The target was a bacterial DUF190 domain-containing protein.

Target sequence: MKSIDVVMVRVYITEASHLLDKVVNYLTKEVKIRGFSVFRAISGAGDSGKHSSFLLDLSLDLPLTIEFFDSKEKVEMALDYLSTIIKHEHIVFWDAKAND

Starting nanobody, numbered sequentially along the chain: QVKLQQSGGGLVQPGGSLRLSCAASESVSSGYRRGWYRQAPGNQRELVATIIGDEFTRYADSVKGRFTISRDNAKNTVYLQMNNLEPGDTAVYYCNLIEALGFDESVEYWGQGTQVTVSS

Computed backbone of the complex, before any changes:
């Protein structure tokens, strides 16, 4: 079994930012990444406050995480755009291995 | 409030090299997108290179393999090493820094411009 080098990326946004569709469209239509997932947090906290869906908070601040991985080249293309619209501390990435 | 100070341009013969510098007036996150653009007379400003963090770089096709963007975080400075220069590289070079604010908003900071002239 051969492994390949990839870069994993997580982007943390909220529903109130209205960035989900814009990010997903860029990743799928322009970068053409191999895949992505969107996670909705049950609870969270950050620089602007605490967020929780468990308390039936109807705030548009509900945390969302967009996760994807691909080759370094595609991740570079993705980050080149995403860094212009998403705060830098809300983008996390790391090197990983994936099965070929 | 962030000011970008450029240096390193000038006149060079074809095949020569120059190194441009762009120093930020204060410490900035390596996660901000920093880059170089250029504008020749009569043309629109075009992207040359960008860097995010220490390792995510992109280049215009016309300079790939000849130009290298890099950074020195201790000096809050990004560099553009330009090798094998051609007359078509003659332009005013501008560095920039983009601070994304979230909500699809950003602040762009631009350097003052540095003339690069490649002539025989």
């Amino acid at each position: 079994m051969k492994s390949i080098d990839v870069v994993m990326v997580r982007v943390y946004i909220t529903e109130a930012s209205h960035l989900l569709d814009k990010v997903v469209n860029y990743l799928t239509k322009e970068v053409k990444i191999r895949g992505f997932s969107v996670f909705r947090a049950i609870s969270g906290a950050g620089d602007s406050g605490k967020h929780s869906s468990f308390l039936l908070d109807l705030s548009l601040d509900l945390p969302l995480t967009i996760e994807f991985f691909d080759s370094k080249e595609k991740v570079e293309m993705a980050l080149d755009y995403l860094s212009t619209i998403i705060k830098h501390e809300h983008i996390v990435f790391w090197d990983a291995k994936a099965n070929d | 409030q962030v000011k970008l100070q450029q240096s390193g341009g000038g006149l060079v013969q074809p095949g020569g090299s120059l190194r441009l510098s762009c120093a930020a007036s204060e410490s900035v996150s390596s996660g901000y997108r920093r880059g170089w653009y250029r504008q020749a007379p009569g043309n629109q400003r075009e992207l040359v290179a960008t860097i995010i963090g220490d390792e995510f770089t992109r280049y215009a096709d016309s300079v790939k393999g000849r130009f290298t963007i890099s950074r020195d975080n201790a000096k809050n400075t990004v560099y553009l090493q330009m090798n094998n220069l051609e007359p078509g590289d003659t332009a005013v070079y501008y560095c920039n820094l983009i601070e994304a604010l979230g909500f699809d908003e950003s602040v762009e900071y631009w350097g003052q411009g540095t003339q690069v002239t490649v002539s025989s």

All structures and effects on binding described here were computed rather than measured.

## Mutant 1: Gly31Phe and Glu55Gly

The consequence of Gly31Phe in CDR1 and Glu55Gly in CDR2 was much weaker predicted binding. Gly31 had only grazed the target's Ser83 and His88, while Glu55 had rested against its Lys72. The mutant could not be placed reliably, so neither the added ring nor the lost side chain could be singled out. The starting design remained the parent.

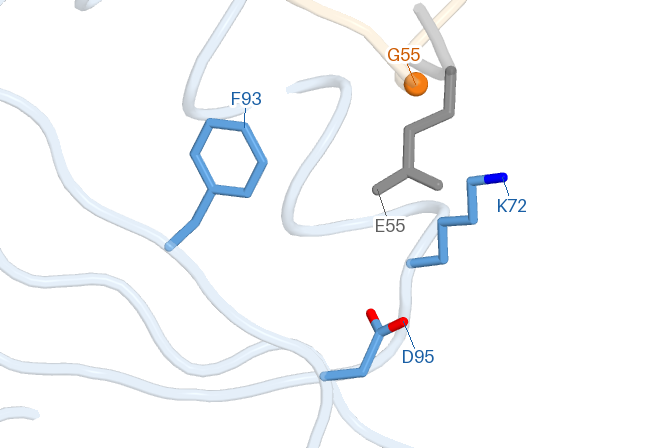
Glu55Gly overlaid on the parent's pose near target Lys72, Phe93 and Asp95, with the old side chain gray, the new one orange and target residues blue. In every panel, a dashed line is a polar contact in that particular model; only those that persist from model to model count as bonds in the text.

## Mutant 2: Glu55Gly and Asp104Asn

With Glu55Gly and the CDR3 change Asp104Asn present, the modelled hold on the target loosened. Asp104 had formed a salt bridge with the target's Lys22, which a neutral amide cannot do, and glycine may have made CDR2 more flexible. No dependable pose emerged to check either idea, and the parent stayed.

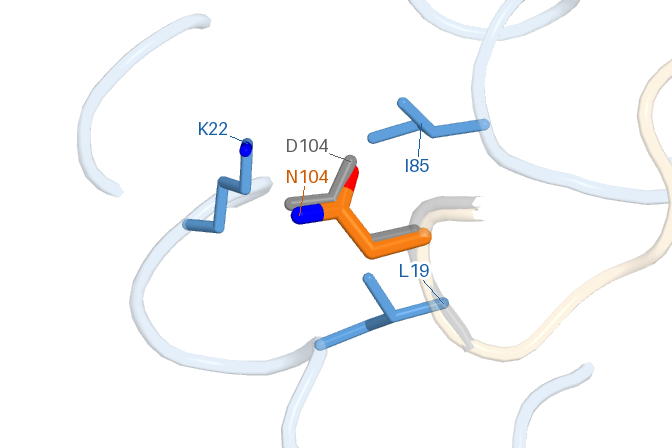
Asp104Asn with target Leu19, Lys22 and Ile85.

## Mutant 3: Leu101Thr

The Leu101Thr variant gained predicted affinity and became the parent. This CDR3 position only brushed the target's Lys87, before and after. The differences lay further along the loop: Phe103 picked up the target's Ile13, Thr14 and Leu19, while Asp104 lost its packing against Lys22. The smaller, β-branched threonine probably acted indirectly, by letting the loop settle differently.

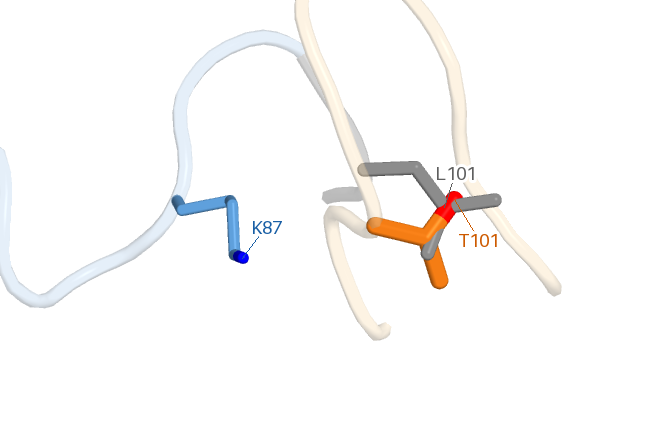
Leu101Thr beside target Lys87.

## Mutant 4: Phe56Asn and Thr57Arg

Phe56Asn with Thr57Arg, both in CDR2, marked a large predicted regression from the parent and was dropped. Phe56 had lain across the target's Lys72, Glu76, Leu79 and Phe93, whereas Thr57 had scarcely reached Glu76. The mutant had no convincing pose. I suspect it suffered from leaving hydrophobic Leu79 and Phe93 without a nonpolar partner, though the arginine may have contributed.

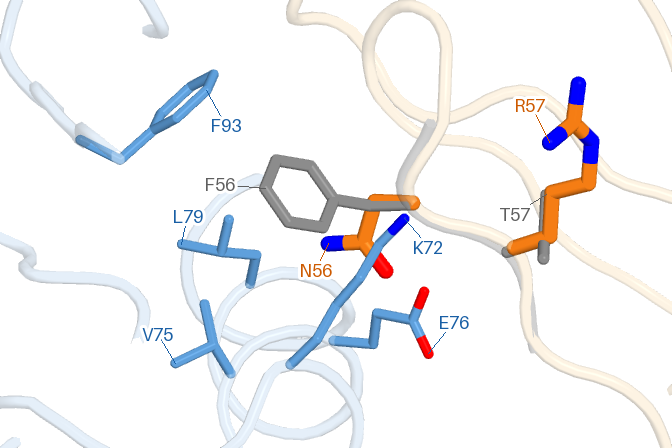
Phe56Asn and Thr57Arg overlaid on the parent's pose near target Lys72, Glu76, Leu79 and Phe93.

## Mutant 5: Thr101His and Ser106Tyr

As a result of Thr101His and Ser106Tyr in CDR3, much predicted affinity was lost. The original residues had made only glancing contact with the target's Lys87 and Thr84, respectively. Two rings may have been more than the loop could accommodate there, but the mutant's placement was too uncertain to tell. Neither change was kept.

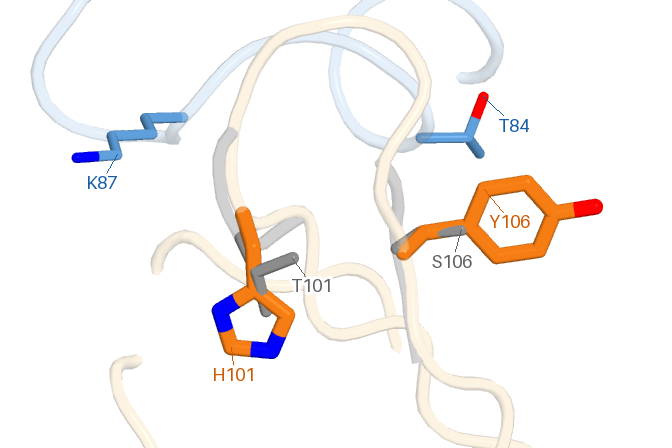
Ser106Tyr and Thr101His with target Thr84 and Lys87.

## Mutant 6: Thr50Asn and Ala100Asp

With Thr50Asn in CDR2 and Ala100Asp in CDR3, the binder was expected to bind far less tightly, and the parent stood. Thr50 had hydrogen-bonded to the target's Asp80, and Ala100 had nestled against its Thr84 and Ile86. No reliable complex was found. Burying a carboxylate where a methyl group had fitted would be costly, although Thr50Asn could share the blame.

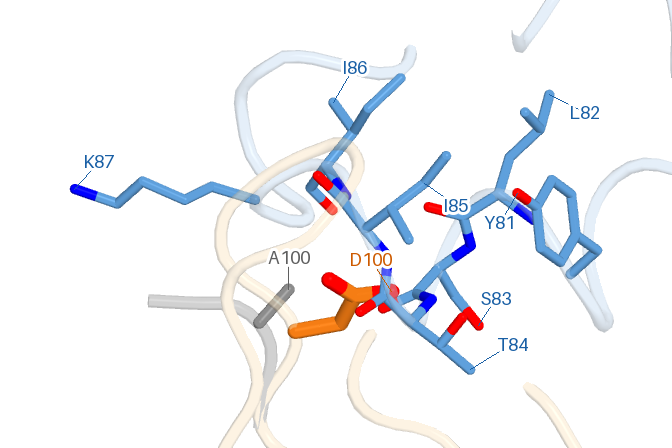
Ala100Asp overlaid on the parent's pose near target Thr84, Ile85 and Ile86.

## Mutant 7: Glu55Ser

The consequence of Glu55Ser was essentially unchanged predicted binding. Where the glutamate had leaned on the target's Lys72, the serine reached the same residue through a backbone hydrogen bond. This CDR2 position evidently needed neither a long side chain nor a negative charge. With nothing gained, the parent kept Glu55.

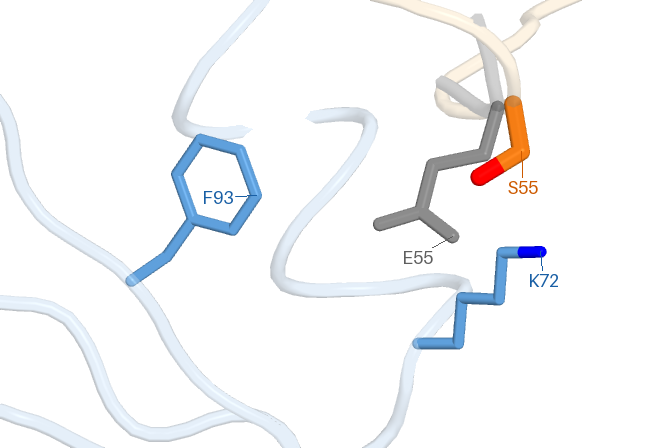
Glu55Ser with target Lys72 and Phe93.

## Mutant 8: Gly31Met and Arg58Leu

Once Gly31Met in CDR1 and Arg58Leu in CDR2 were present, the modelled hold loosened sharply, and both were discarded. Gly31 had been marginal, but Arg58 had lain along the target's Glu76, Met77 and Asp80, forming a salt bridge with Asp80. Leucine offers no charge to this acidic helix face. That was a plausible cause, though there was no trustworthy pose and Gly31 had again been enlarged.

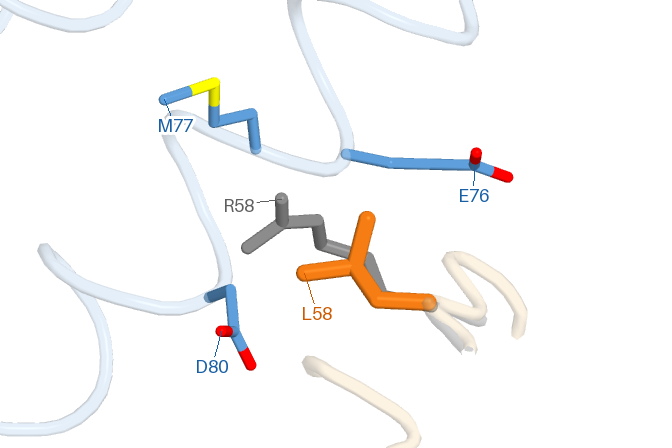
Arg58Leu overlaid on the parent's pose near target Glu76, Met77 and Asp80.

## Mutant 9: Ile52Val and Ser106Asn

The variant carrying Ile52Val in CDR2 and Ser106Asn in CDR3 gained predicted affinity and took over as parent. Valine kept the isoleucine's contact with the target's Leu79 and added Ser83. Asn106 hydrogen-bonded to the backbone of the target's Thr84, which serine had hardly reached. The binder's Arg33 also gained packing against Thr84, and its Phe56 against Val7. Together these suggested a closer seat on the helix, without showing which change mattered more.

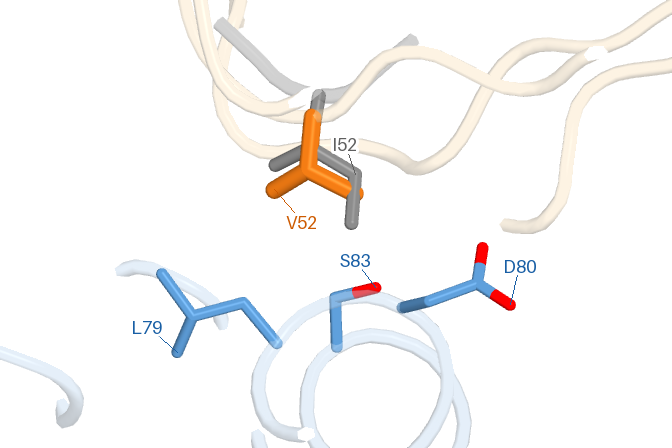
Ile52Val with target Leu79, Asp80 and Ser83.

## Mutant 10: Thr50His and Phe103Asp

Thr50His in CDR2 with Phe103Asp in CDR3 was a predicted improvement on the parent, and both were carried forward. Histidine preserved the hydrogen bond to the target's Asp80 and added packing against it. Asp103 gave up the phenylalanine's contacts with the target's Ile13, Thr14 and Leu19, retaining only Ser17, while the binder's Asp104 recovered its packing against Lys22. Fuller engagement of Asp80 and Lys22 may have outweighed the lost aromatic contacts.

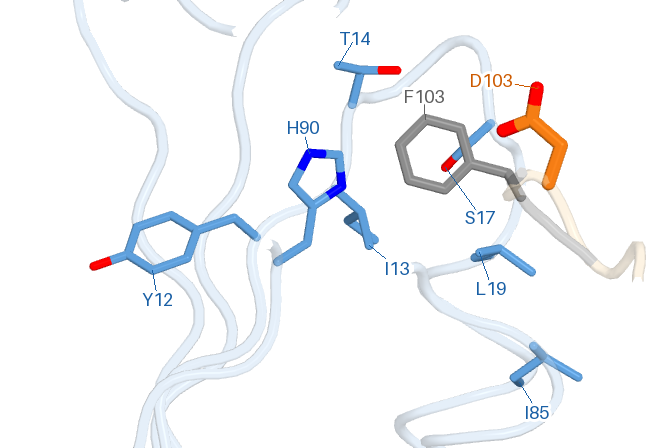
Phe103Asp with target Ile13, Thr14, Ser17 and Leu19.

## Mutant 11: Gly31Tyr and Asp104Asn

As a result of Gly31Tyr in CDR1 and Asp104Asn in CDR3, predicted affinity was lost, so the parent stayed. Tyr31 reached the target's His88 and Phe93, going beyond glycine's faint contacts, but the binder's Val52 lost Leu79. Asn104 kept the backbone hydrogen bond to the target's Ile85 and touched Leu19, while the salt bridge to Lys22 became a hydrogen bond. The new contacts apparently did not repay the weaker pairing or the shift at Val52.

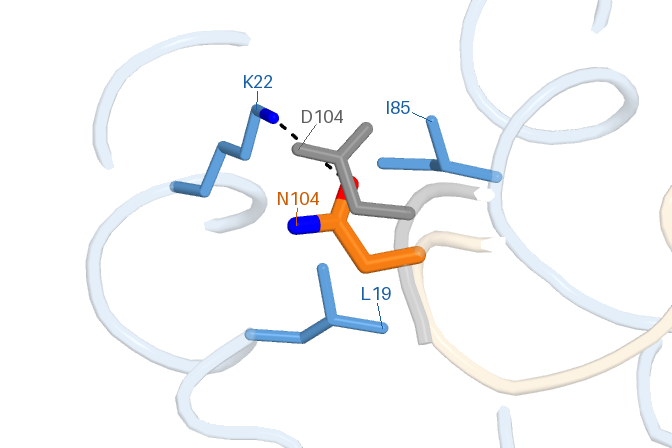
Asp104Asn with target Leu19, Lys22 and Ile85.

## Mutant 12: Tyr32Phe and Arg33Tyr

With Tyr32Phe and Arg33Tyr in CDR1, the binder was expected to bind much less tightly, and neither was retained. Tyr32 had simply rested against the target's His88. Arg33 had done far more, forming a salt bridge with Asp80, hydrogen-bonding to its backbone and lying against both Asp80 and Thr84. The mutant found no credible pose, and losing the arginine seemed a likelier cause than losing one hydroxyl.

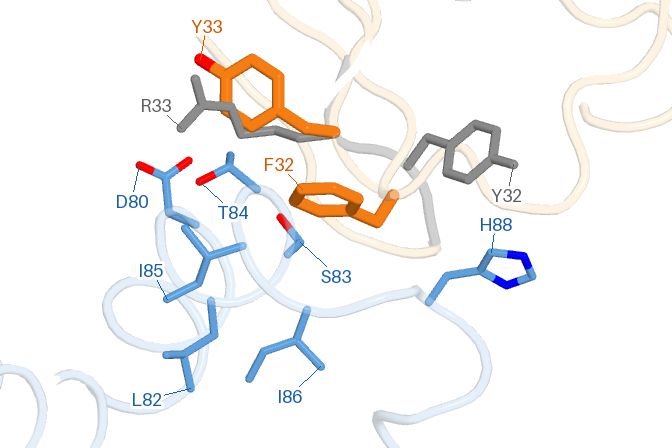
Arg33Tyr and Tyr32Phe overlaid on the parent's pose near target Asp80, Thr84 and His88.

## Mutant 13: Ser29Ala and His50Arg

The consequence of Ser29Ala in CDR1 and His50Arg in CDR2 was about the same predicted binding, leaving the parent in place. Ala29 still touched the target's His88 but lacked serine's hydrogen bond. Arg50 stayed against the target's Asp80, trading histidine's hydrogen bond for a salt bridge. Either both changes mattered little, or a gain offset a loss.

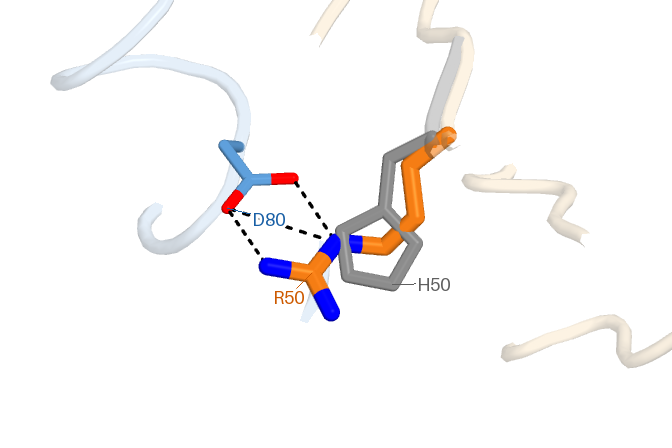
His50Arg beside target Asp80.

## Mutant 14: Arg33Pro and Val52Glu

With Arg33Pro in CDR1 and Val52Glu in CDR2 present, the modelled hold loosened greatly, and the pair was dropped. Proline could not reproduce Arg33's bonds to the target's Asp80. Glutamate brought a negative charge near that same aspartate, where valine had fitted against Leu79 and Ser83. Either could have accounted for the absence of a reliable pose.

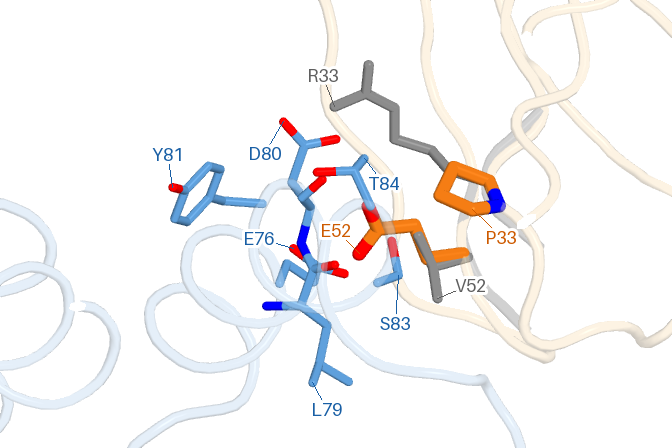
Val52Glu and Arg33Pro overlaid on the parent's pose near target Leu79, Asp80, Ser83 and Thr84.

## Mutant 15: Tyr32Thr

The Tyr32Thr variant kept roughly the parent's predicted affinity and was not adopted. The tyrosine had lain against the target's His88, whereas threonine made no consistent contact at all. This CDR1 ring therefore seemed to contribute little, which pointed further to Arg33Tyr as the trouble in mutant 12.

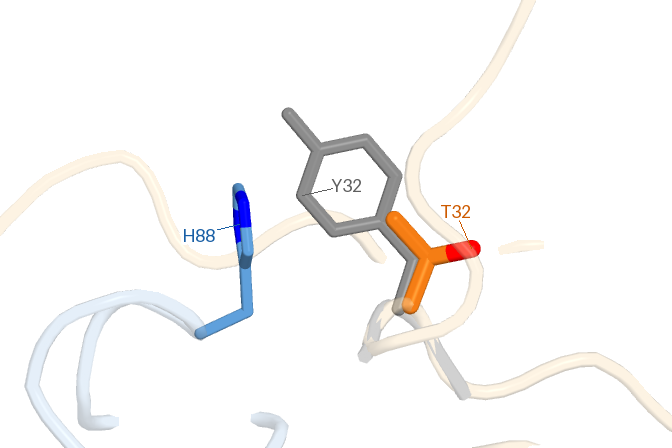
Tyr32Thr near target His88.

## Mutant 16: Ser29Trp and Ala100Thr

Ser29Trp in CDR1 with Ala100Thr in CDR3 was a large predicted regression, and the parent remained. Ser29 had hydrogen-bonded to the target's His88, and Ala100 had sat snugly against Thr84, Ile85 and Ile86. Both replacements were larger, so crowding was a reasonable guess, but without a dependable pose I could not say at which site.

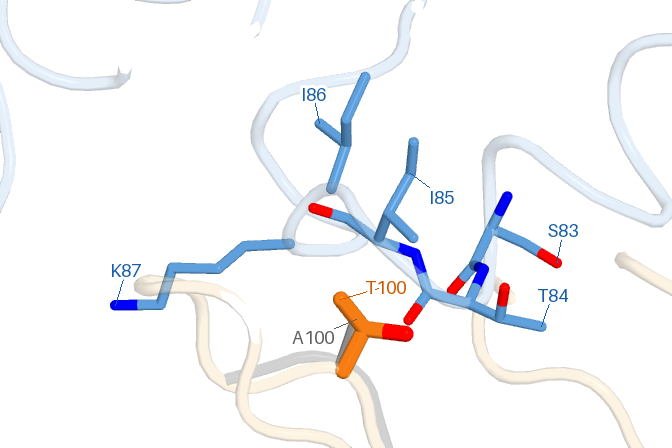
Ala100Thr overlaid on the parent's pose near target Thr84, Ile85 and Ile86.

## Mutant 17: His50Glu and Arg58Ser

As a result of His50Glu and Arg58Ser in CDR2, a great deal of predicted affinity was lost, and both were discarded. His50 had hydrogen-bonded to the target's Asp80, while Arg58 had formed a salt bridge with it and touched Met77. The mutant could not be positioned with any certainty. Removing a positive charge while adding a negative one probably made this surface repel Asp80.

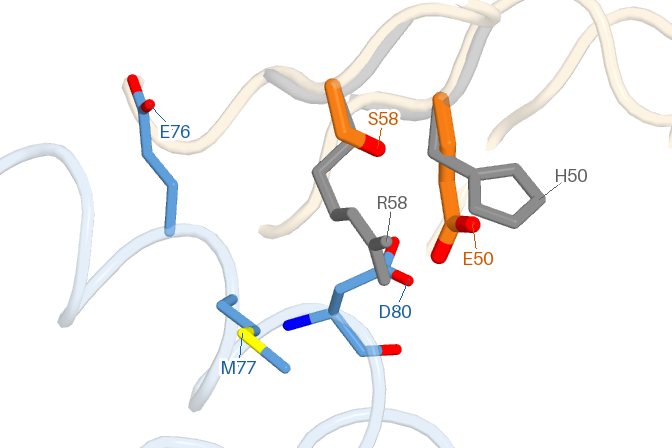
Arg58Ser and His50Glu overlaid on the parent's pose near target Glu76, Met77 and Asp80.

## Mutant 18: Glu55Tyr and Phe56Val

With Glu55Tyr and Phe56Val in CDR2, the binder was expected to bind about as tightly, so the parent stayed. Glu55 had paired with the target's Lys72 but sat near the like-charged Asp95. Phe56 had covered the target's Val7, Lys72, Val75, Glu76, Leu79 and Phe93. Val56 touched only Glu76 and Asp80, but Tyr55 took over Leu79 and Phe93. The relocated ring seemed to compensate, even though the binder's Val52 lost Leu79 and its Thr57 lost a backbone hydrogen bond to Glu76.

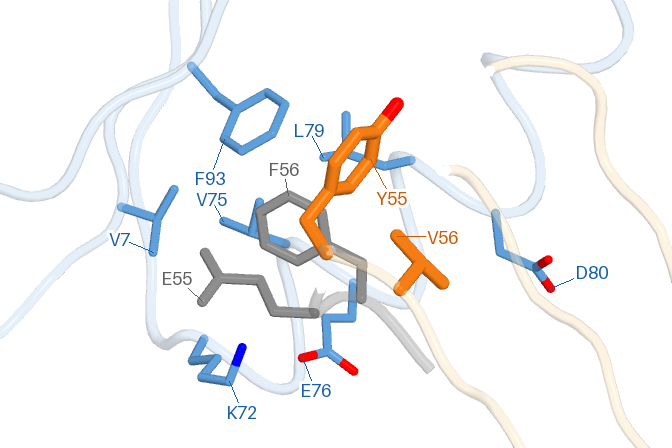
Phe56Val and Glu55Tyr with target Val7, Lys72, Glu76, Leu79, Asp80 and Phe93.

## The final design

The best design was mutant 10, carrying Thr50His, Ile52Val, Leu101Thr, Phe103Asp and Ser106Asn. Its predicted binding was far better than the starting design's, and its interface was modelled with moderate confidence.

Final sequence: QVKLQQSGGGLVQPGGSLRLSCAASESVSSGYRRGWYRQAPGNQRELVAHIVGDEFTRYADSVKGRFTISRDNAKNTVYLQMNNLEPGDTAVYYCNLIEATGDDENVEYWGQGTQVTVSS

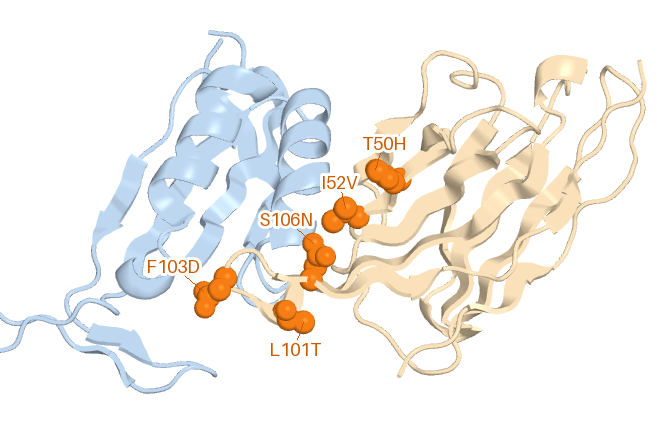
The whole final complex, with the target pale blue, the binder pale orange and the side chains that differ from the start as orange spheres.

## What the predictions favored

The predictions favored a binder lying along the target helix from Lys72 to Ile85, with Asp80 at the center. Binder Arg33 and Arg58 supplied salt bridges to it, and position 50 suited a donor such as histidine or arginine. Beside them, the target's Leu79 and Phe93 called for hydrophobic cover: valine or isoleucine at binder position 52, and an aromatic ring at 56 or possibly 55.

In CDR3, the better designs had a small alanine at 100 against the target's Thr84 to Ile86, threonine at 101, Asp104 paired with Lys22, and Asn106 reaching the Thr84 backbone. The binder's Tyr32 and Glu55 were individually replaceable, and position 103 did not require a ring.

The predictions argued against removing either arginine, placing acids near the target's Asp80, leaving its hydrophobic patch bare, neutralizing binder Asp104, or enlarging binder Gly31 or Ala100. Each of these warnings rested on paired changes, so the individual costs remained inferences.